Substitutions in a minibinder against an ImmA/IrrE family metallo-endopeptidase

This site asks a binder to satisfy the backbone hydrogen bonds of an exposed strand edge while covering nonpolar patches that lie right beside acidic side chains. The target was an ImmA/IrrE family metallo-endopeptidase from Gemmatimonadota, and the starting design was a 64-residue minibinder. Every structure and outcome here was computed, with designs ranked on their predicted interfaces and nothing measured at the bench.

Target sequence: MYDGRIEAEATYDTWLFEASFIPSLLLEIRVNAEFDSISAVDLADLYAERFGVLPQVLREGVETLSVHGGLESIVGLNRDLVVHADQGEAHRIQGFLEEVMAHETVHISLDAEHSSSPNWKAAQASDFRFISSVADASPDTEDLAESFGAWLAVRWAGDGITDFLRAIIETAIPARLQYLDDQNFEMYLVVD

Starting binder: DDDFRLDEPGGRRPQLSRILRRHYRRRKAERAAADDADAAPYELRPRRALGDDADDLEGLVIRR

Computed backbone of the complex, before any changes:
């Protein structure tokens, strides 16, 4: 499994958990044996819960969630969502954890089909602007993940987003918003 | 003015974590109100652990 502390894949002994989500998704959670059994249960429970709030389309591409110690960035690769527990805890306290998890699970679940598709590239060219500095710095690799989060906020927040922020997003990326609308993603739990 | 970015200093990001958790809590409450025995959004089960600590987790099931 990937470990950001060494910037490489390595083999670890792990505590192993299976998370079963409604309607029928399975996630294997692997907690590095550097944690004791009680901490491993608490970590697996925390990240199963936070993974479970993501829309189904983002969860479906993820096979495993791996937990190491340390402050290294949360990263999605090889159908594995890798979390470093000190960074995950910092994001949880800041109220930012689900946003990071959504961004990284876009890389796992959506990049292969969408990030280089002709219609996505046409939408990017039509809009000109980028919603964030991360998307602007790396449009081929980060813009889809950043735009998906903005799309969620505009389309699914209801009264949870201000008219000001809605207008900013709709002005900056209207063609990309339409592209995402047109995919008809499976959006359980955020849909009725 | 037109180049405002969500991640700039002084910018206002959508509260995506709050939005997603609001939907999660609402759906969980709706399923519980329906008196559905399978209302939990997820179930967590330890699988066979490597090493001597496997007995600490025996029979544990968490439903959320």
């Amino acid at each position: 499994m990937y470990d950001g502390r060494i910037e490489a894949e390595a083999t670890y002994d792990t505590w192993l958990f299976e998370a079963s989500f409604i309607p029928s998704l399975l996630l294997e959670i692997r907690v590095n044996a550097e944690f004791d059994s009680i901490s491993a249960v608490d970590l697996a429970d925390l990240y199963a819960e936070r993974f479970g709030v993501l829309p189904q389309v983002l969860r479906e591409g993820v096979e495993t969630l791996s937990v190491h110690g340390g402050l290294e960035s949360i990263v999605g690769l090889n159908r594995d969502l890798v979390v470093h527990a000190d960074q995950g805890e910092a994001h949880r306290i800041q109220g930012f954890l689900e946003e990071v998890m959504a961004h990284e699970t876009v890389h796992i679940s959506l990049d292969a089909e969408h990030s280089s598709s002709p219609n996505w590239k046409a939408a990017q060219a039509s809009d000109f602007r980028f919603i964030s500095s991360v998307a602007d710095a790396s449009p081929d690799t980060e813009d889809l993940a950043e735009s998906f989060g903005a799309w969620l906020a505009v389309r699914w927040a209801g009264d949870g987003i201000t008219d000001f922020l809605r207008a900013i997003i709709e002005t900056a990326i209207p063609a990309r918003l339409q592209y995402l609308d047109d995919q008809n993603f499976e959006m359980y739990l955020v849909v009725d | 003015d037109d180049d405002f970015r969500l991640d700039e200093p002084g910018g206002r990001r959508p509260q995506l974590s709050r939005i997603l958790r609001r939907h999660y809590r609402r759906r969980k409450a709706e399923r519980a109100a329906a008196d559905d025995a399978d209302a939990a959004p997820y179930e967590l089960r330890p699988r066979r652990a490597l090493g001597d600590d496997a007995d600490d987790l025996e029979g544990l099931v968490i439903r959320r």

Substitutions were always in the binder, and each trial was compared with the reference, meaning the best design up to that point.

Trial 1. Leu44Gln ranked lower than the starting design. On the binder's first strand, Leu44 had rested against target Phe17, Ala19, Ala44 and Asp45. The variant could not be placed with confidence, but a polar amide probably suited this largely nonpolar patch poorly.

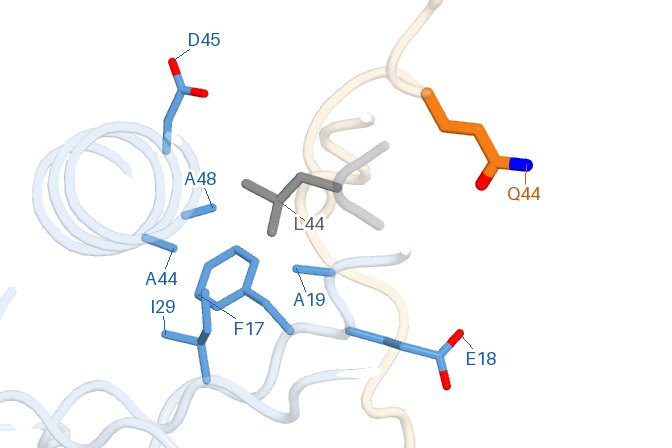
Leu44Gln laid onto the earlier pose, with the old side chain gray, the new one orange, and target residues including Phe17, Ala19 and Ala44 blue. Dashes in these pictures mark polar contacts in a single prediction; only those that persist from model to model count as bonds in the text.

Trial 2. Leu20Phe came out behind in the prediction. Leu20, on the binder's helix, had only grazed target Val53, Leu54, Pro55, Glu98 and Val190. Such loose contact can suggest spare room, yet no reliable pose emerged, so the rigid ring may have been too bulky.

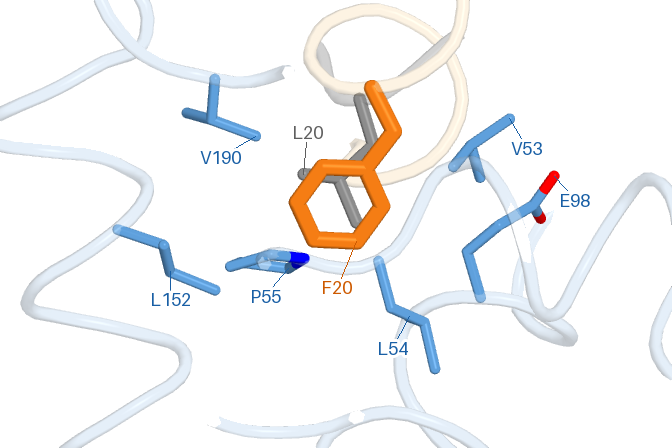
Leu20Phe among target Val53, Leu54, Pro55 and Glu98.

Trial 3. Arg5Asn + Leu44Arg + Ile62Tyr was disfavored by the calculation. Binder loop residue Arg5 had formed a salt bridge with target Asp136, and Ile62, on the second strand, had touched target Asp45. The new pose was uncertain. A charge in place of Leu44 was a plausible cause, although the three effects could not be separated.

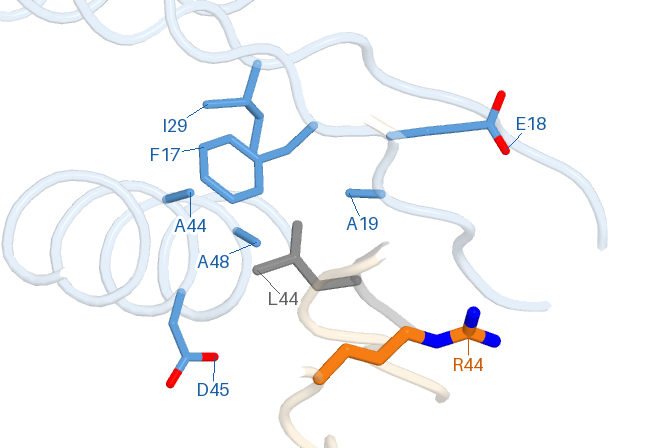
Leu44Arg laid onto the earlier pose, near target Phe17, Ala19 and Asp45.

Trial 4. Leu44Gly was inferior by the score, and its placement was unresolved. Glycine removed the side chain that had covered target Phe17 and Ala19, and it also tends to loosen strands. Together with the glutamine and arginine variants, this suggested a need for nonpolar bulk here.

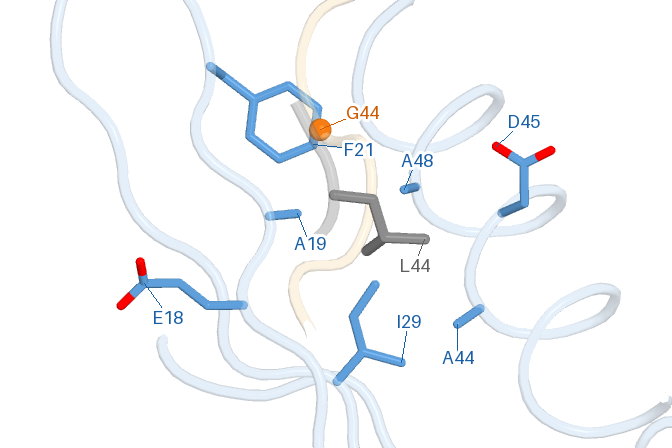
Leu44Gly laid onto the earlier pose, beside target Ala19, Phe21 and Ala44.

Trial 5. Pro46Val ranked higher and became the reference. Valine touched target Phe17 from the first strand, as proline had. Binder Arg48 gained hydrogen bonds to target Thr14, while binder Arg47, Asp53 and Leu57 lost contact with target Phe17, Trp15 and Val41, respectively. Beta-branched valine favors an extended backbone, so it may have improved the strand's geometry while preserving the nonpolar contact.

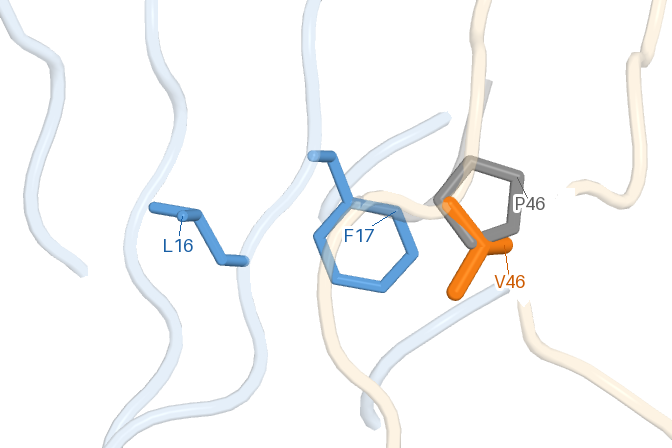
Pro46Val next to target Leu16 and Phe17.

Trial 6. Ala49Met came out far behind. Ala49, in the loop after the first strand, had lain against target Trp15. The methionine variant had no dependable pose, perhaps because a long side chain could not fit where a methyl group had met the indole ring.

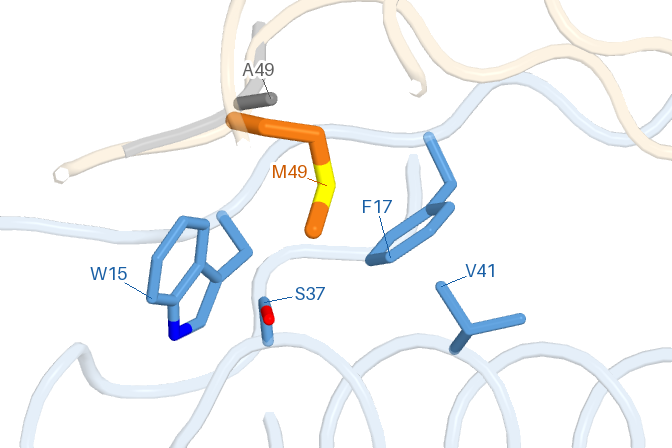
Ala49Met with target Trp15, Phe17, Ser37 and Val41.

Trial 7. Arg31Ala ranked about level with the reference and was not kept. The binder's helix lost a hydrogen bond to target Tyr188, and binder Pro41 lost its backbone bond to target Ile22. Neither seemed to contribute much.

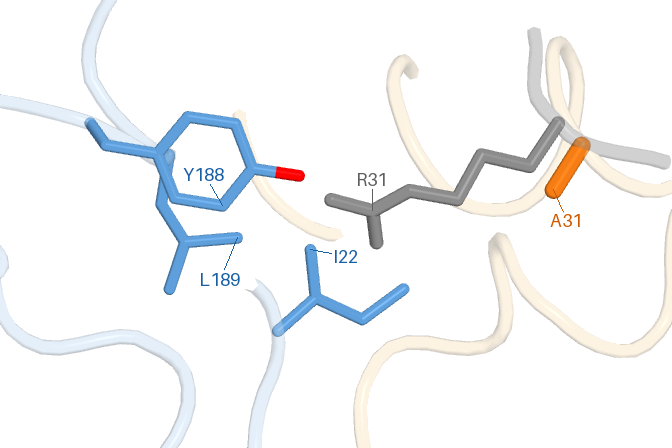
Arg31Ala near target Ile22, Tyr188 and Leu189.

Trial 8. Leu20Ala ranked lower. Alanine retained the contact with target Val53 and added one with Glu98, but binder Ser17 lost its hydrogen bonds and packing with that glutamate. New contacts elsewhere, with target Phe96 and Leu189, evidently did not compensate. Since phenylalanine had also fallen behind, leucine's intermediate size seemed to seat the helix better.

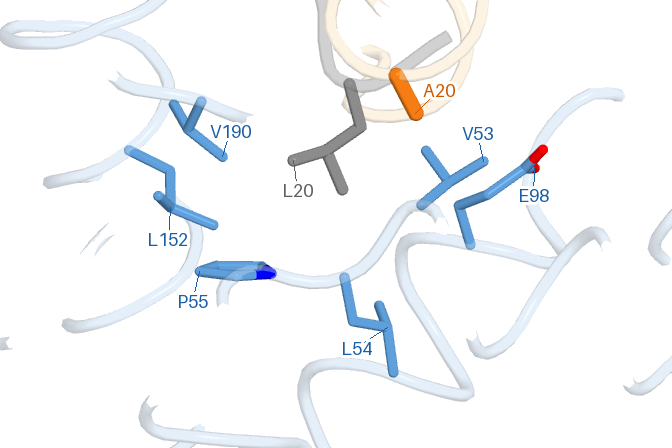
Leu20Ala among target Val53, Glu98 and Leu152.

Trial 9. His23Ile left the ranking essentially unchanged, so the reference stood. This helix position kept its contact with target Val190 but lost a hydrogen bond to the backbone of target Trp156. A new bond from binder Arg27 to the backbone of target Leu189 may have offset the loss.

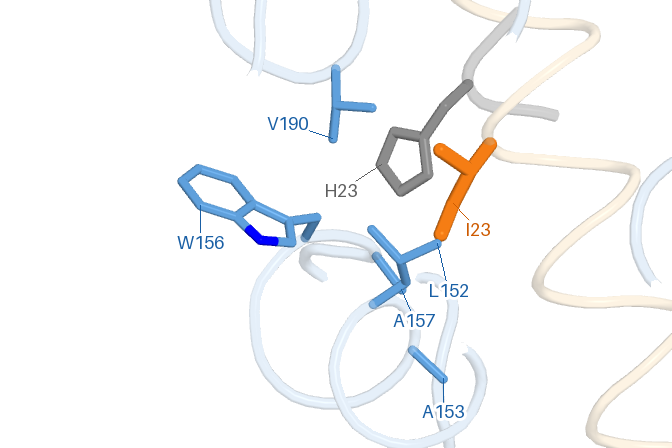
His23Ile, with the old binder laid onto the new pose, near target Trp156 and Val190.

Trial 10. Asp1His + Asp38Tyr + Ala39Leu was strongly disfavored, and gave no trustworthy pose. All three were loop positions: Asp1 had brushed target Arg129, Asp38 had brushed target Ile22, and Ala39 had no consistent partner. Those sparse contacts did not explain so large a drop.

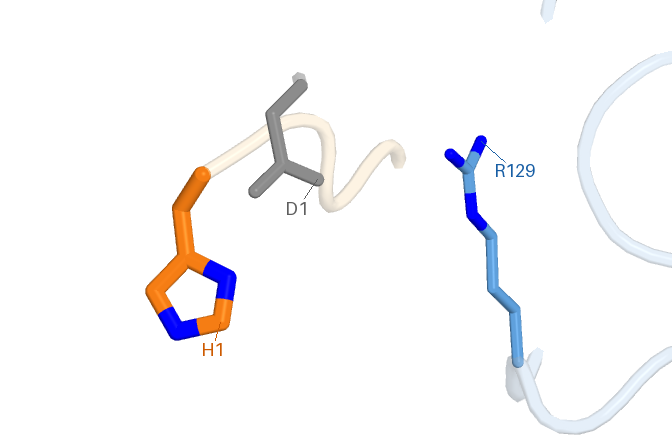
Asp1His beside target Arg129.

Trial 11. Arg5Tyr + Pro14Arg + Arg21Asp came out ahead, and all three were carried forward. Tyr5 replaced the salt bridge to target Asp136 with a hydrogen bond and lay along target Phe130, Ser132 and Ser133. On the binder's helix, Arg14 found no steady partner, while Asp21 touched target Gly95. Removing Arg21 cost a salt bridge to target Glu98 but took a positive charge away from target Arg50. Relief of that repulsion may have helped, though no substitution was tested alone.

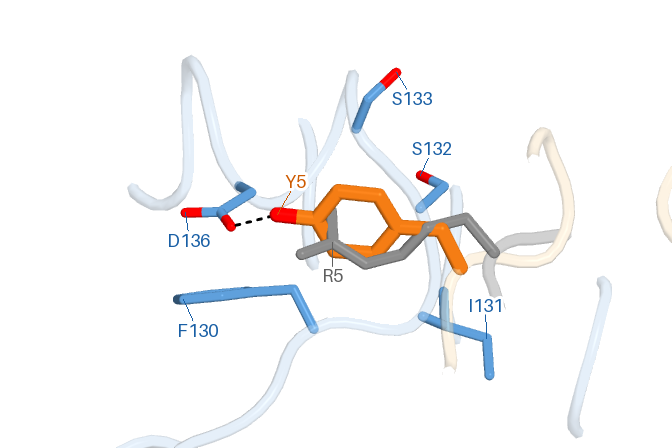
Arg5Tyr with target Phe130, Ser132, Ser133 and Asp136.

Trial 12. Pro41Met was superior by the score and became the reference. Like proline, methionine only skimmed target Ser20, Phe21 and Ile22 from the first strand, so local contacts did not explain the gain. Farther away, binder Arg12 took over from Arg13 in a salt bridge with target Glu146, Arg13 reached target Phe96, and binder Leu6 lost a backbone bond to target Ile131. Removing a proline may again have eased the strand's geometry.

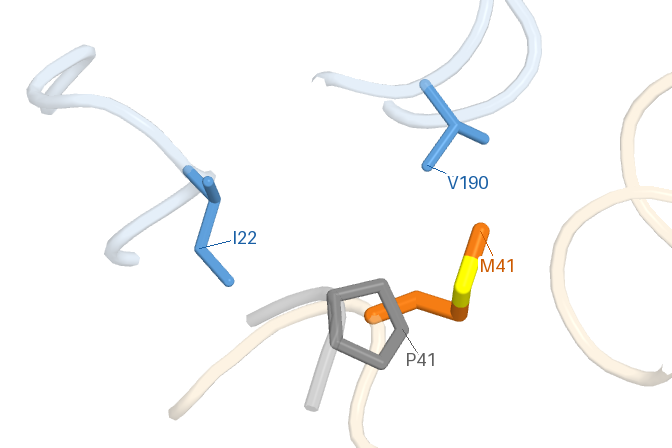
Pro41Met near target Ile22 and Val190.

Trial 13. Arg45Leu roughly tied with the reference and was set aside. Both residues made the same backbone hydrogen bond to target Glu18, consistent with a strand position that worked through its main chain.

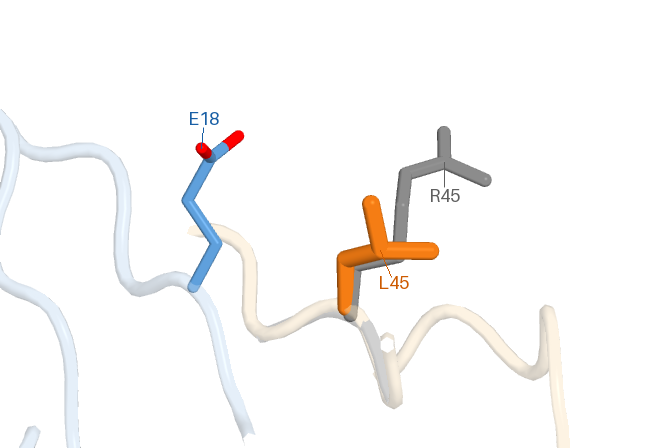
Arg45Leu beside target Glu18.

Trial 14. Arg64Ser was neither favored nor disfavored, and was not adopted. The binder's last residue lost its salt bridge to target Asp45, while binder Arg27 gained contact with target Asp192. Terminal ion pairs often compete with water, which may explain why this one was dispensable.

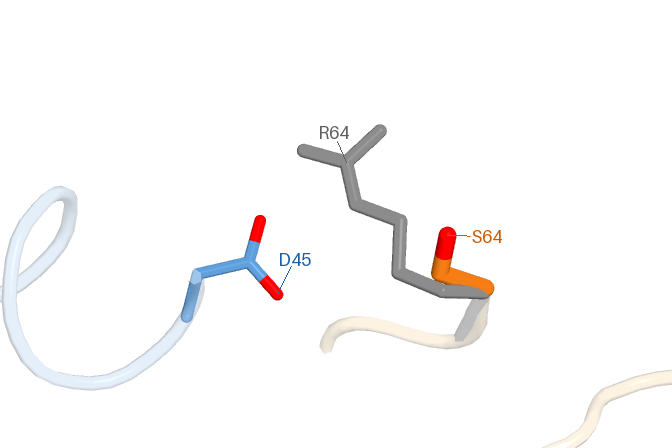
Arg64Ser beside target Asp45.

Trial 15. Arg64Asn ranked about the same, leaving the reference in place. A hydrogen bond to target Asp45 replaced the salt bridge. The calculation thus made little distinction here between an ion pair, a neutral bond and no lasting contact.

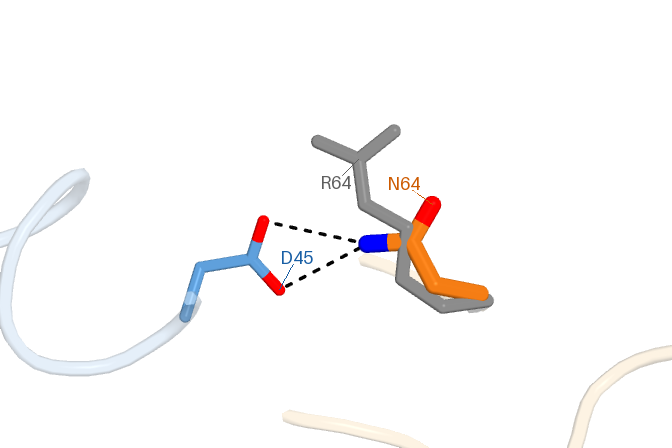
Arg64Asn beside target Asp45.

Trial 16. Tyr5Phe + Leu20Met + Arg48Ala was inferior by the score. Tyr5 no longer had a steady contact in this reference, and phenylalanine made none. Met20 kept target Glu98 and Leu152 but traded Val53 for Leu54 and Ala102. Ala48 preserved the backbone pairing with target Leu16 but lost the hydrogen bonds to target Thr14. Either that loss or the altered helix packing could have been responsible.

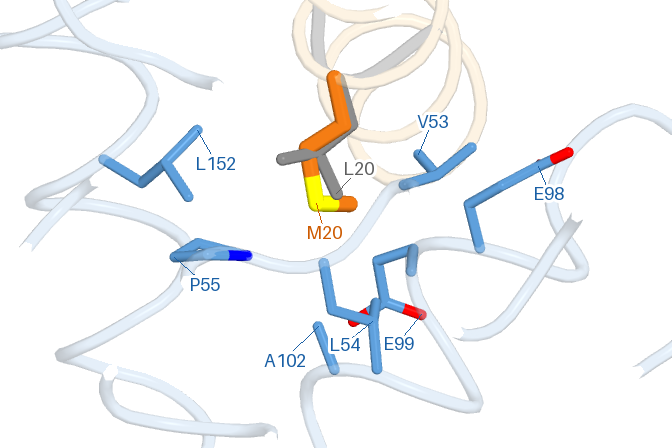
Leu20Met among target Val53, Leu54, Glu98, Ala102 and Leu152.

Trial 17. Arg13Val + Tyr24Trp + Arg48Tyr came out behind in the prediction. On the binder's helix, Val13 gave up the salt bridge to target Glu99 and the contact with target Phe96, while Trp24 kept tyrosine's partners and added target Leu189. Tyr48 lost the bonds to target Thr14, and binder Arg12 lost its bridge to target Glu146. The polar losses plausibly outweighed the added packing, but no single substitution could be blamed.

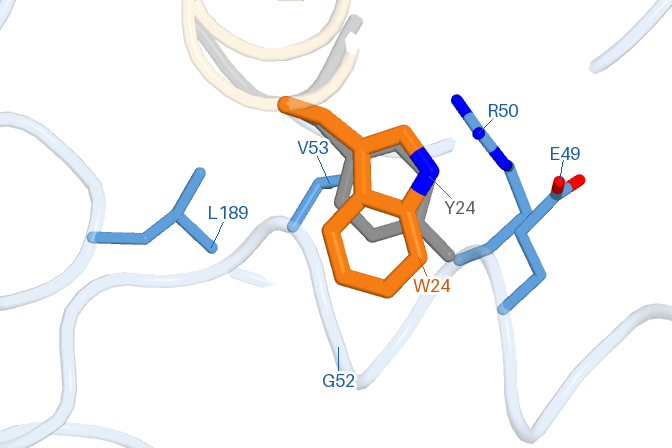
Tyr24Trp with target Glu49, Gly52, Val53 and Leu189.

The best design overall came from trial 12. It carried Arg5Tyr + Pro14Arg + Arg21Asp + Pro41Met + Pro46Val, ranked far higher than the start, and had a confidently predicted interface.

Final binder: DDDFYLDEPGGRRRQLSRILDRHYRRRKAERAAADDADAAMYELRVRRALGDDADDLEGLVIRR

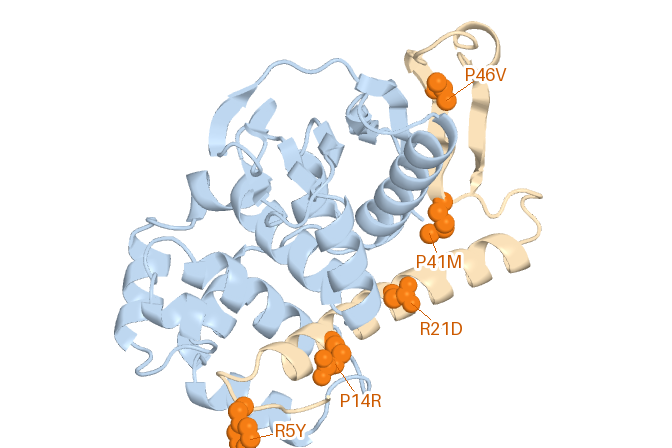
The whole final complex, with the target pale blue, the binder pale orange, and side chains that differ from the start as orange spheres.

The predictions favored a binder strand paired with target Leu16, Glu18 and Ser20, with valine at 46 and methionine at 41 in place of prolines. They preferred nonpolar Leu44 over target Phe17 and Ala19, and small Ala49 against target Trp15. On the binder's helix, medium-sized Leu20 suited the surface formed by target Val53, Glu98 and Leu152.

Around that core, the favored design paired binder Arg12 and Arg13 with target Glu146 and Glu99, binder Asp21 with target Arg50, and binder Arg48 with target Thr14, although none of these was tested in isolation. Binder positions 23, 31, 45 and 64 tolerated the replacements tried. By these calculations, the things to avoid were a polar residue or glycine at 44, a long side chain at 49, and a much larger or smaller one at 20.